# A lecture on binding the head-tail joining protein

## The starting design and how it sits

The target is the viral head-tail joining protein, from a family that helps connect the head of a virus particle to its tail. The binder is a small helical protein of 94 residues.

Target, head-tail joining protein: MSIFTDAQRKTTEKIQQYGGALRVVRTSPVDEVTGTGGVDTIVGSGKAIQTEYSTRAIDGDKIKVGDKRLLVEASVVLQEDDKVQFAGKIWTVKRIEELNLDGNTRIFAKVQVRA

Binder, starting design: EDIFERIERALAELLRGLPSDDELRKAARNIVLIVLAFVSPDARLSEPEAKILKDLRDEVKREMDKTDDPEEKEILRIAYKLFDLAVELYEEQQ

Predicted starting complex, target first:
Amino acid sequence: MSIFTDAQRKTTEKIQQYGGALRVVRTSPVDEVTGTGGVDTIVGSGKAIQTEYSTRAIDGDKIKVGDKRLLVEASVVLQEDDKVQFAGKIWTVKRIEELNLDGNTRIFAKVQVRA
Amino acid sequence: EDIFERIERALAELLRGLPSDDELRKAARNIVLIVLAFVSPDARLSEPEAKILKDLRDEVKREMDKTDDPEEKEILRIAYKLFDLAVELYEEQQ
Repeated sequence: MSIFTDAQRKTTEKIQQYGGALRVVRTSPVDEVTGTGGVDTIVGSGKAIQTEYSTRAIDGDKIKVGDKRLLVEASVVLQEDDKVQFAGKIWTVKRIEELNLDGNTRIFAKVQVRA
Repeated sequence: EDIFERIERALAELLRGLPSDDELRKAARNIVLIVLAFVSPDARLSEPEAKILKDLRDEVKREMDKTDDPEEKEILRIAYKLFDLAVELYEEQQ
């Protein structure tokens, strides 16, 4: 039964095989005294698969028209309001649902993003 | 019958018969988690997701043909059914 005893590795391999590049962008704090900071840097990268919300799920409140759902490999660390580059666009992370085995091992994340 | 209902029944079948063997039980739970990651009434399956599901279906079939353990075969039979239903869901959404 080796195919499923390491779900994290297996799903990561598949997302990497079929997914697109995702880059996490973070803006450094601005030092008001020196005027330094406020610089965008890439702080993480990995692969993700884009999908769509169903029409019935789009309520204009939690899920808005144009929102996308990403399946993001476990190696990518995300927080709400992070910016990500994916599919030639900049997206804001609105919600993250991590899928964990036994509460400890991340398998991947389902991520709602908004341009 | 609605494909989501067929998938729900197959998931319930798998969870009702969880094996006492730790590795087989872990594998059965992982199958459930993977299916639930891809199958949702709130989202449509994408072409890359369908490719993953087809690959997983084929891998399950290969493992099913290799094993002589009847408990493992039963878990893999249900897993094959689940991934095949998920592929059917993708095709229905097209």

Everything here, structures and outcomes alike, comes from computation; nothing has been measured at the bench.

How does the starting design sit? In the model, the binder's helix 2 lies along the target's first residues. Binder residues A27, N30, I31 and I34 gather around target F4, while L33, A37 and F38 reach target I107, F108 and L71. The loop after helix 2 runs beside a target strand and its neighbouring loop, where binder D42 and R44 bond to target S54, T51 and E52.

Helix 3 crosses the target's first helix. There, binder D55 and E59 form salt bridges with target lysines K14 and K10, L56 packs against F4 and K10, and K51 lies against Y18. Helix 4 covers target M1 and F4 with E72, I75, L76 and F83.

Each round proposes one or two mutations to the best design so far, which we call the parent. Try to answer before reading on.

## The loop and the face of helix 3

Round 1 pairs A27→K in helix 2 with D42→P in the loop. Does the A27→K, D42→P variant still hold onto the target as well as before?

Result: No, it is predicted to hold on far less well, so the parent stays. A27 had packed against target M1 and F4, and the backbone of D42 had bonded to target S54. With K27 and P42, the model no longer settles on a reliable placement. One plausible reason is that lysine brings a charge to an oily contact, but the pair cannot be split into separate blames.

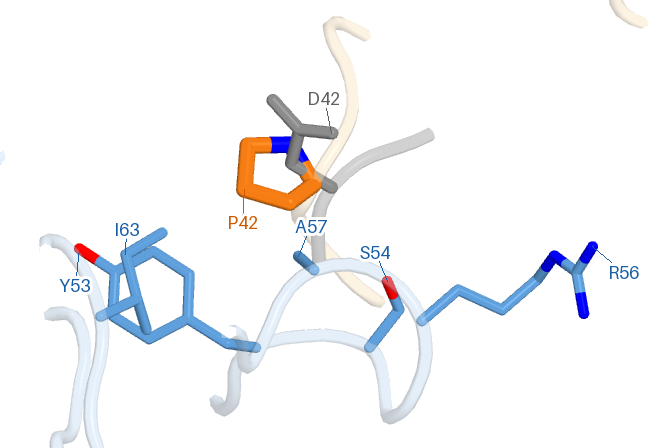
Close-up of D42→P, with the old side chain in gray, the new one in orange, and target residues Y53, S54, R56, A57 and I63 in blue. Throughout, dashed lines are the polar contacts of just the one model drawn; only those that persist from model to model count as bonds in the text.

Round 2 changes one residue in the middle of helix 3: L56→F. How would you summarise the binding consequence for the target?

Result: Enhanced binding, by prediction. L56→F is carried forward, and the parent now has F56. Where L56 packed on target F4 and K10, F56 packs on F4 and K14. Some contacts elsewhere disappear, including the salt bridge from binder R29 to target D102. The gain may come from the larger aromatic surface that phenylalanine offers to F4.

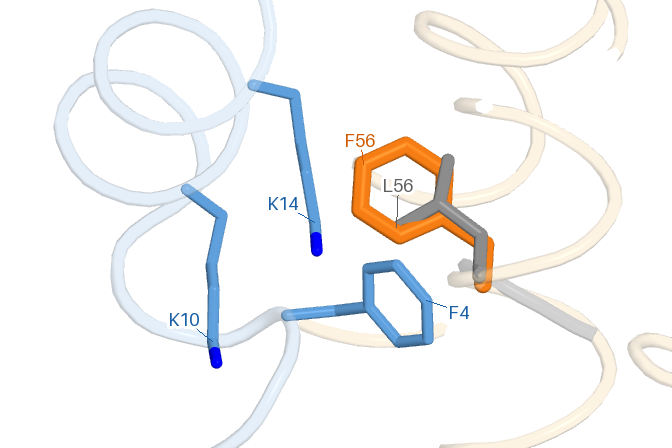
Close-up of L56→F, with target residues F4, K10 and K14.

Round 3 moves one turn back along helix 3, to K51→Y. Is this mutation favourable or unfavourable for binding?

Result: Unfavourable, in the computed ranking; the parent keeps K51. Lysine packed on target Y18, and tyrosine does too. Nearby, binder E49 trades its packing on target T51 for a hydrogen bond, and the backbone of R44 also bonds to T51. Nothing in these contacts explains the decline.

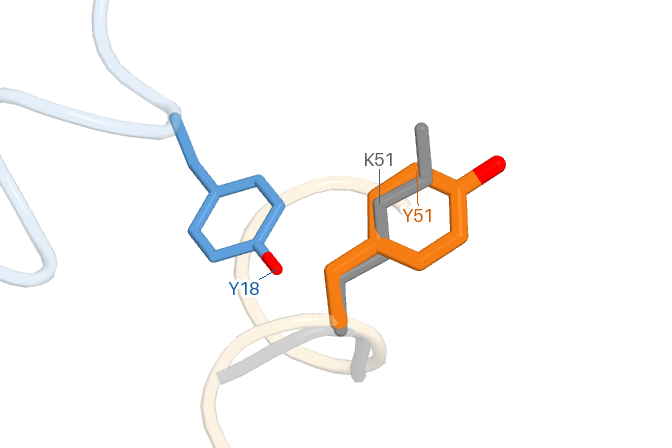
Close-up of K51→Y, with target residue Y18.

Round 4 makes two mutations in helix 3, E49→R and D55→E. What's the binding outcome?

Result: A large predicted reduction, and neither mutation is kept. In the parent, E49 forms a salt bridge with target R69 and packs on T51 and L71. D55 forms a salt bridge with target K14 and a hydrogen bond with Y18. The variant has no dependable modelled placement. Arginine at 49 would set positive charge against positive R69, a likely problem, though the longer E55 may share the blame.

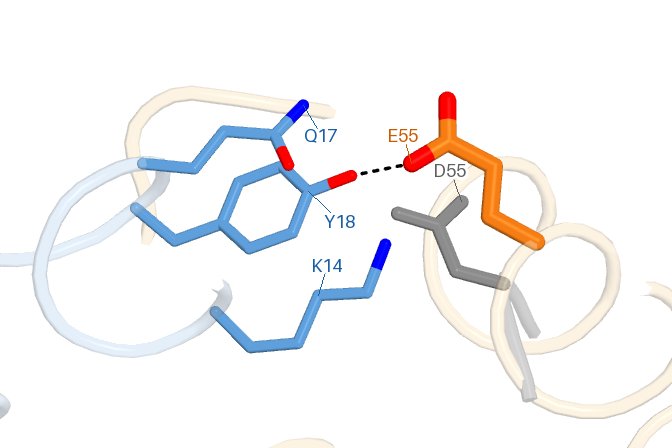
Close-up of D55→E, with target residues K14, Q17 and Y18.

Round 5 goes to the junction of loop and helix 3, with S46→H and P48→L. My colleague thinks this variant binds the target more poorly than the parent. Is that true?

Result: Yes, your colleague is right, as far as the prediction goes, and the parent is unchanged. S46 packed on target T51; H46 packs on both T51 and Q50. P48 packed on target I49, and L48 still does. The contacts are kept or even extended, so they do not account for the loss.

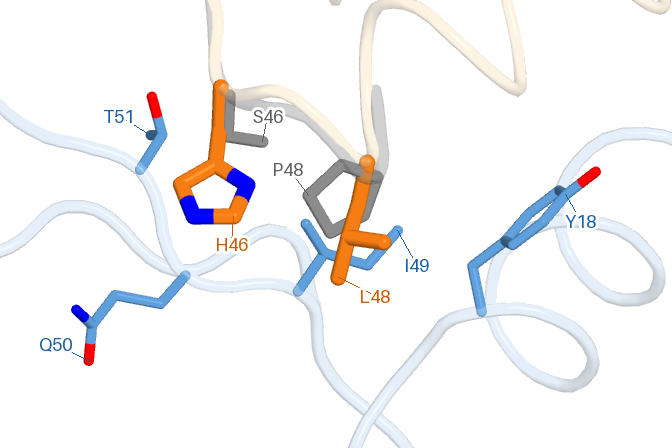
Close-up of S46→H and P48→L, with target residues Y18, I49, Q50 and T51.

## Helix 2, helix 3 and helix 4 against the target

Round 6 combines L24→M, near the start of helix 2, with E49→K in helix 3. Does this variant still hold onto the target as well as before?

Result: No, it is expected to hold on far less well, and the parent stands. L24 only grazes target M1, whereas E49 has its salt bridge with target R69 and its packing on T51 and L71. The variant gives no trustworthy pose. Swapping a negative side chain for a positive one beside R69 is the likelier cause, but the two mutations were not tested apart.

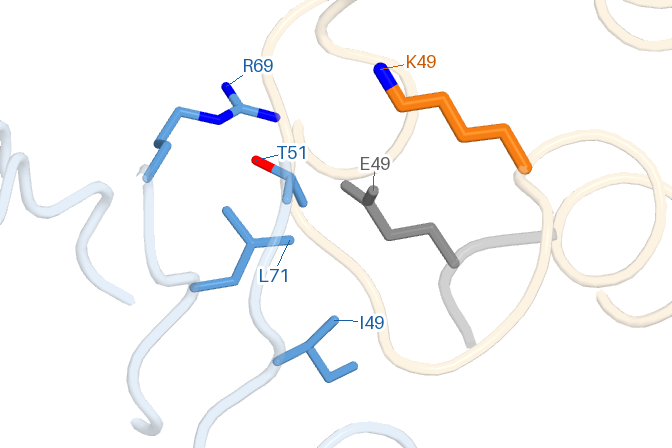
Close-up of E49→K, laid onto the earlier design's pose, with target residues I49, T51, R69 and L71.

Round 7 joins D55→P in helix 3 to L76→E in helix 4. How would you summarise the binding consequence?

Result: Strongly reduced binding, by prediction, so the parent remains. D55 had its salt bridge with target K14 and its bond with Y18, while L76 packed on target M1. Neither new residue can be placed with confidence. Proline removes the negative charge that faced K14, which is one probable cost; a charged glutamate at 76 may add another.

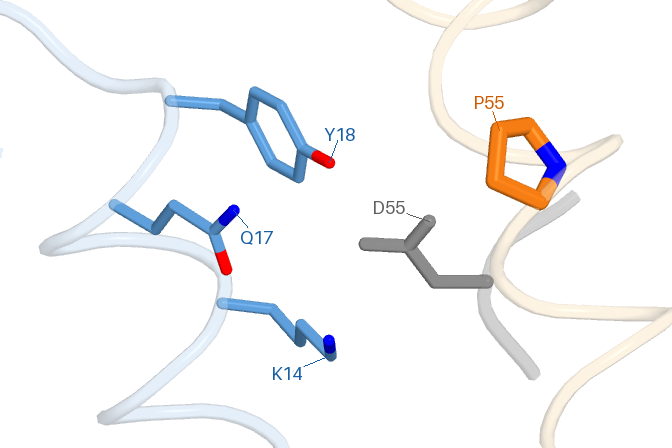
Close-up of D55→P, laid onto the earlier design's pose, with target residues K14, Q17 and Y18.

Round 8 makes two conservative-looking mutations, D42→E in the loop and E59→D in helix 3. Favourable or unfavourable for binding?

Result: Unfavourable, the model predicts, and the parent is kept. E42 retains the backbone bonds to target S54 and adds contacts with Y53 and I63, plus a salt bridge with R95. D59 keeps its salt bridge with target K14 but loses the one with K10 and its packing on I3. Perhaps the shorter aspartate reaches less well, outweighing what E42 adds; the pair leaves that open.

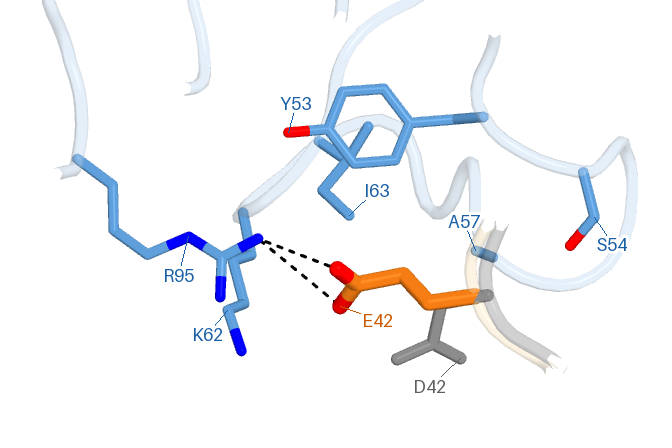
Close-up of D42→E, with target residues Y53, S54, A57, K62, I63 and R95.

Round 9 returns to position 51 with K51→F. What's the binding outcome?

Result: A predicted reduction, so K51 stays in the parent. Like lysine, F51 packs on target Y18, and binder S46 gains a hydrogen bond to the backbone of target Q50. As with tyrosine, the contacts look intact while the ranking falls. An aromatic partner for Y18 is evidently not enough here, and the contacts do not say why.

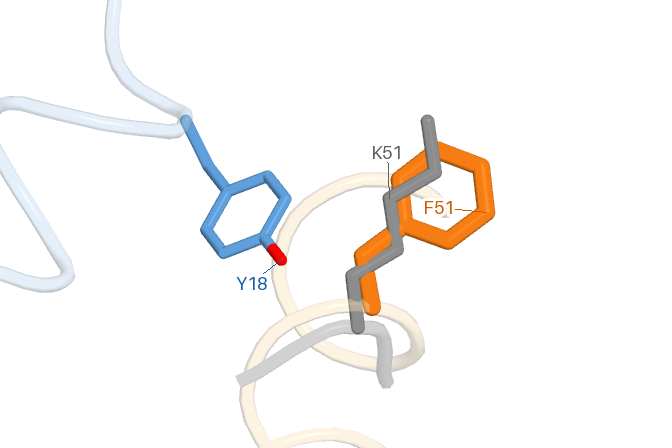
Close-up of K51→F, with target residue Y18.

Round 10 turns to helix 4, with E72→D and F83→Y. My colleague expects this variant to bind more poorly than the parent. Would you agree?

Result: Yes, and the predicted loss is large; the parent carries on. E72 packed on target M1 and F83 on target F4, but neither D72 nor Y83 keeps a lasting contact. Binder V60 also loses F4, although F56 now packs on K10. Tyrosine's polar hydroxyl may suit the oily surroundings of F4 poorly, but aspartate's part cannot be ruled out.

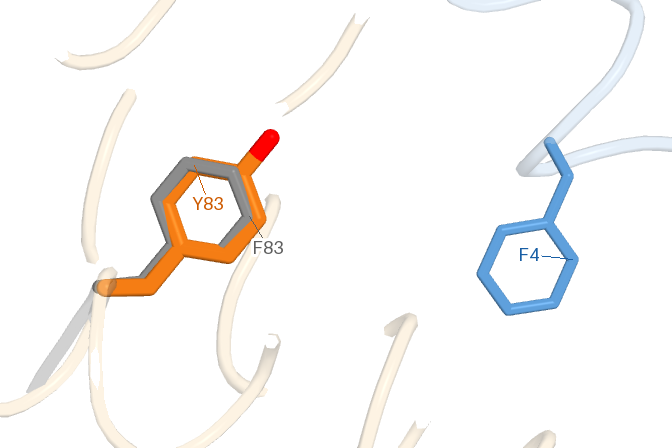
Close-up of F83→Y, with target residue F4.

## The middle of helix 3

Round 11 pairs E23→K, at the start of helix 2, with F56→Y in helix 3. Does the variant still hold onto the target as well as before?

Result: No, it is predicted to hold on less well, and F56 remains in the parent. E23 made only slight contact with target T5, and K23 makes none that lasts. Y56 still packs on target F4 and K14 and gains a hydrogen bond with T11. That extra bond does not rescue the pair, perhaps because a polar group is less at ease beside F4.

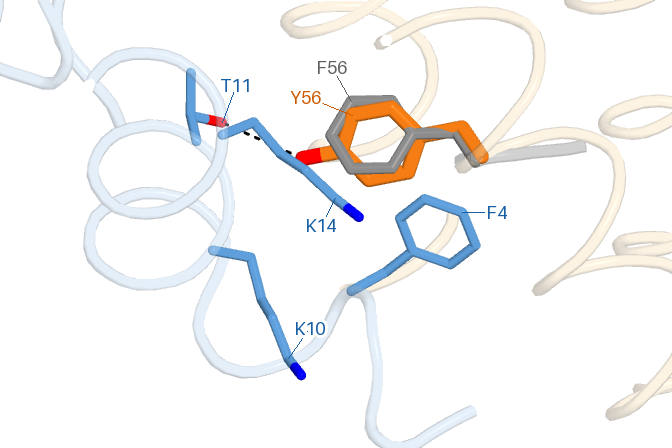
Close-up of F56→Y, with target residues F4, K10, T11 and K14.

Round 12 tests the same position alone, with F56→V. How would you summarise the consequence for binding?

Result: Greatly reduced binding, by prediction; the parent is untouched. V56 still packs on target F4 but no longer on K14, and neighbouring D55 stops packing on Y18. Because this is a single mutation, the loss belongs to it. Valine's smaller side chain probably covers too little of the target.

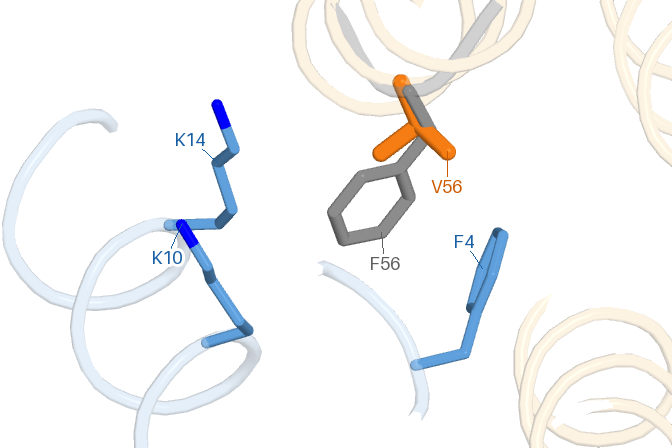
Close-up of F56→V, with target residues F4, K10 and K14.

## Helix 2, the loop and the contacts around F4

Round 13 brings A37→S in helix 2 together with K51→N in helix 3. Favourable or unfavourable?

Result: Favourable, according to the prediction. Both mutations are carried forward, giving a parent with S37, N51 and F56. S37 packs on target F108 as A37 did, and N51 packs on target Y18 as K51 did. The new contacts lie elsewhere in helix 2: E23 packs on target T5, N30 bonds to the backbone of T5, and I34 packs on A7. How the mutations bring this about is unclear, and neither can claim the credit alone.

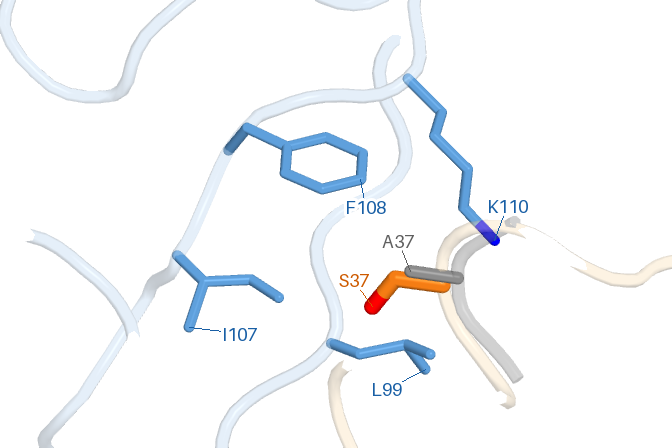
Close-up of A37→S, with target residues L99, I107, F108 and K110.

Round 14 offers A43→I in the loop and M64→A in helix 3. What's the binding outcome?

Result: A reduction, the model predicts, so the parent holds. A43 packed on target R69; I43 packs on R69 and Y53. M64 had no lasting target contact, and neither does A64. Elsewhere, N30 loses its bond to T5, I34 its packing on A7, and S46 its packing on T51. The bulkier isoleucine may disturb the fit, a suspicion this pair cannot settle.

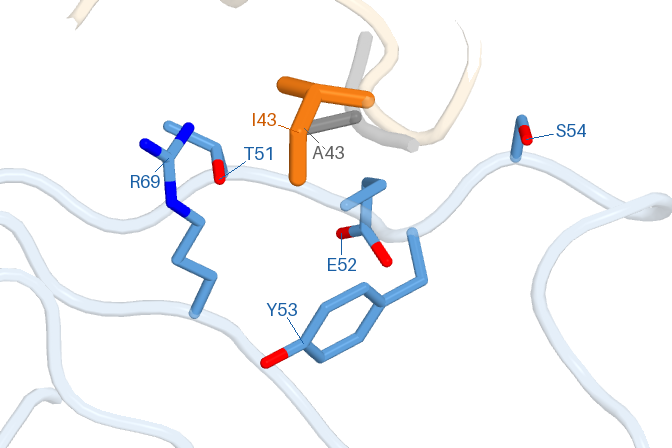
Close-up of A43→I in the paired variant, with target residues T51, E52, Y53, S54 and R69.

Round 15 trims two aromatics at once, F56→L in helix 3 and F83→L in helix 4. Is my colleague correct that this variant binds more poorly than the parent?

Result: Yes, and by a wide predicted margin; both phenylalanines stay. F56 packed on target F4, K10 and K14, while L56 merely grazes K10. F83 packed on F4, and L83 finds no steady partner. Loss of aromatic surface around F4 is a reasonable explanation, though the shares of the two positions are unknown.

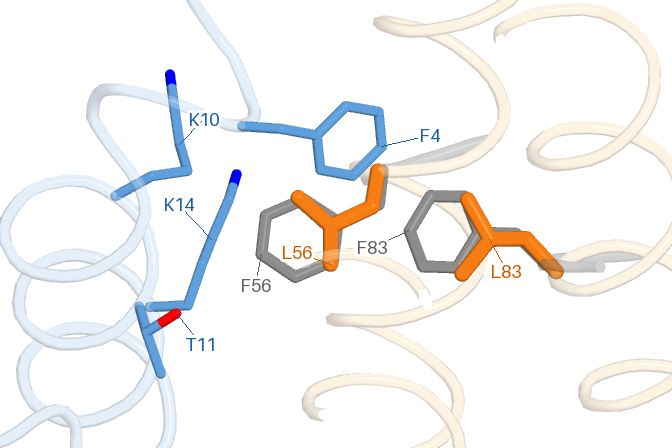
Close-up of F56→L and F83→L, with target residues F4, K10, T11 and K14.

Round 16 tests A43→I by itself. Does this variant still hold onto the target as well as before?

Result: No, it is predicted to hold on less well, and A43 stays in the parent. I43 packs on target R69, just as alanine did. What disappears is in helix 2: the E23 and N30 contacts with T5, and the I34 contact with A7. This time the loss belongs to isoleucine alone, whose extra bulk may unsettle the nearby fit.

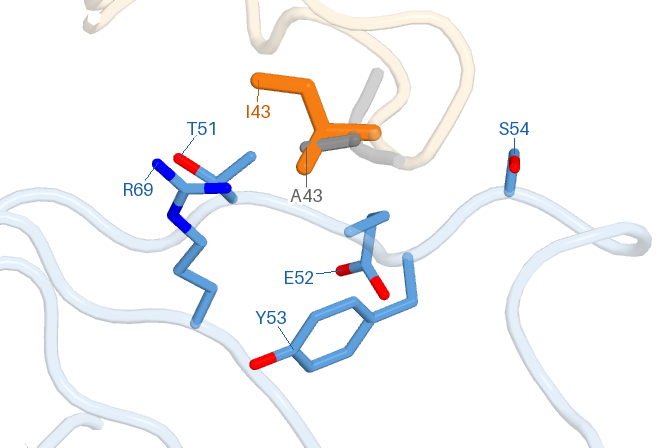
Close-up of A43→I as a single mutation, with target residues T51, E52, Y53, S54 and R69.

## The outer side of helix 4 and the end of helix 2

Round 17 reverses a charge in helix 4 with K81→E. How would you summarise its consequence for binding?

Result: Essentially unaltered binding, by prediction, so the parent is retained. Neither K81 nor E81 keeps a contact with the target. Two contacts elsewhere drop out, A27 packing on target F4 and E72 bonding to the backbone of M1, without a visible effect on the ranking. A side chain this remote probably has little direct influence.

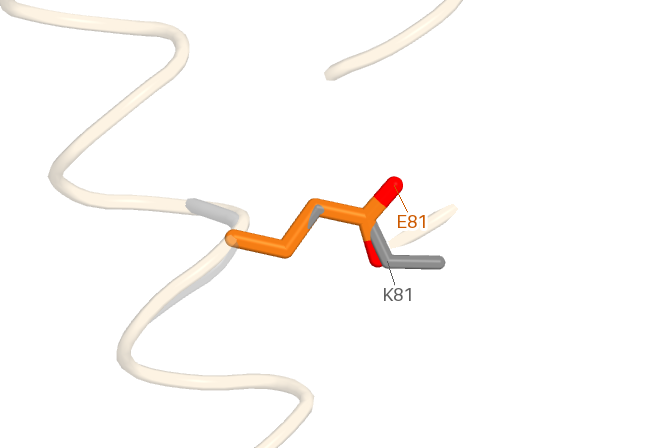
Close-up of K81→E, where no target residue is close enough to be drawn.

Round 18 puts a polar residue into helix 2 with L33→N. Favourable or unfavourable?

Result: Neither; it looks neutral in the prediction, and the parent keeps L33. Leucine packed on target L99, L101 and I107, whereas N33 packs only on I107. Binder R44 gains packing on target E52, which may or may not compensate. The lost oily contacts alone would have suggested a decline, so the contacts do not fully explain this result.

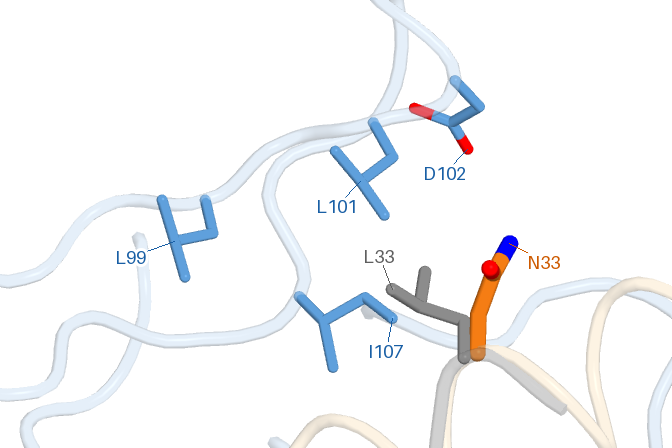
Close-up of L33→N, with target residues L99, L101, D102 and I107.

Round 19 combines F38→M in helix 2 with K81→E in helix 4. What's the binding outcome?

Result: No meaningful shift is predicted, and the parent stays as it is. F38 packed on target L71 and F108, while M38 keeps only F108. Other helix 2 residues pick up contacts with L99, L101 and T105, as I34 loses A7 and helix 4's I75 loses M1. Since K81→E alone was also neutral, F38→M appears to be tolerated; methionine is still an oily side chain.

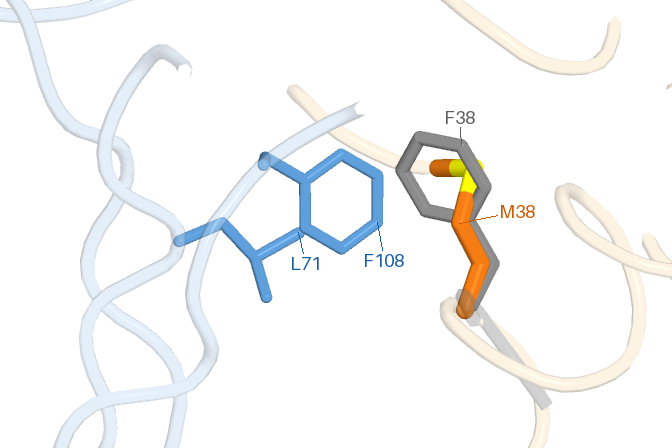
Close-up of F38→M, with target residues L71 and F108.

## The final design

The overall best is the parent from round 13. It differs from the start by L56→F, A37→S and K51→N, and is predicted to bind far better than the starting design.

Final binder: EDIFERIERALAELLRGLPSDDELRKAARNIVLIVLSFVSPDARLSEPEANILKDFRDEVKREMDKTDDPEEKEILRIAYKLFDLAVELYEEQQ

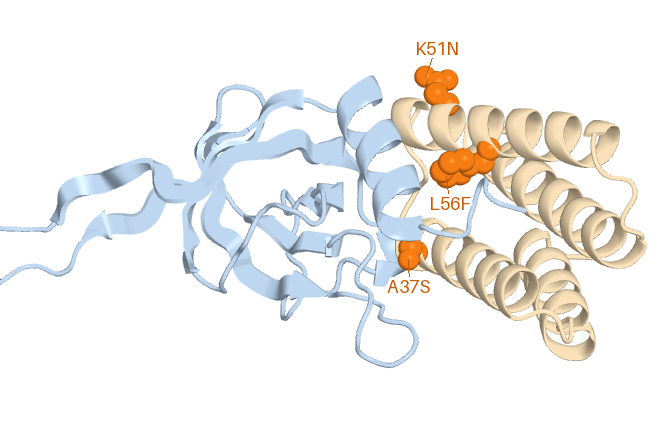
The whole final complex, with the target in pale blue, the binder in pale orange, and the side chains that differ from the start as orange spheres.

## What this target wants from a binder

The predictions favor a large, oily aromatic at binder position 56, against target F4 and the lysines beside it. Phenylalanine beats leucine there, and valine alone is much worse. Tyrosine also fared worse, though only alongside another mutation. F83 seems worth keeping for the same target residue, but both of its replacements were tested in pairs.

They also favor matching charge. Binder D55 and E59 face target K14 and K10, and E49 sits near target R69. Every variant that altered these acids fell, most steeply when E49 turned positive or D55 was replaced, always with a second mutation present. Keeping the acids is the cautious choice.

At position 51, next to target Y18, tyrosine and phenylalanine are both disfavored. Asparagine arrived in a better design together with S37, so its own share is unknown. In the loop, small A43 is preferred to isoleucine, and D42, whose backbone bonds to target S54, is best left alone until its mutations are tested singly.

Positions 33 and 81 look tolerant, and 38 probably does too. The predictions advise against placing charge on the oily patch around target M1 and F4, or trimming the aromatics that cover it. They also carry a warning: keeping a contact, or even adding one, does not guarantee a better binder.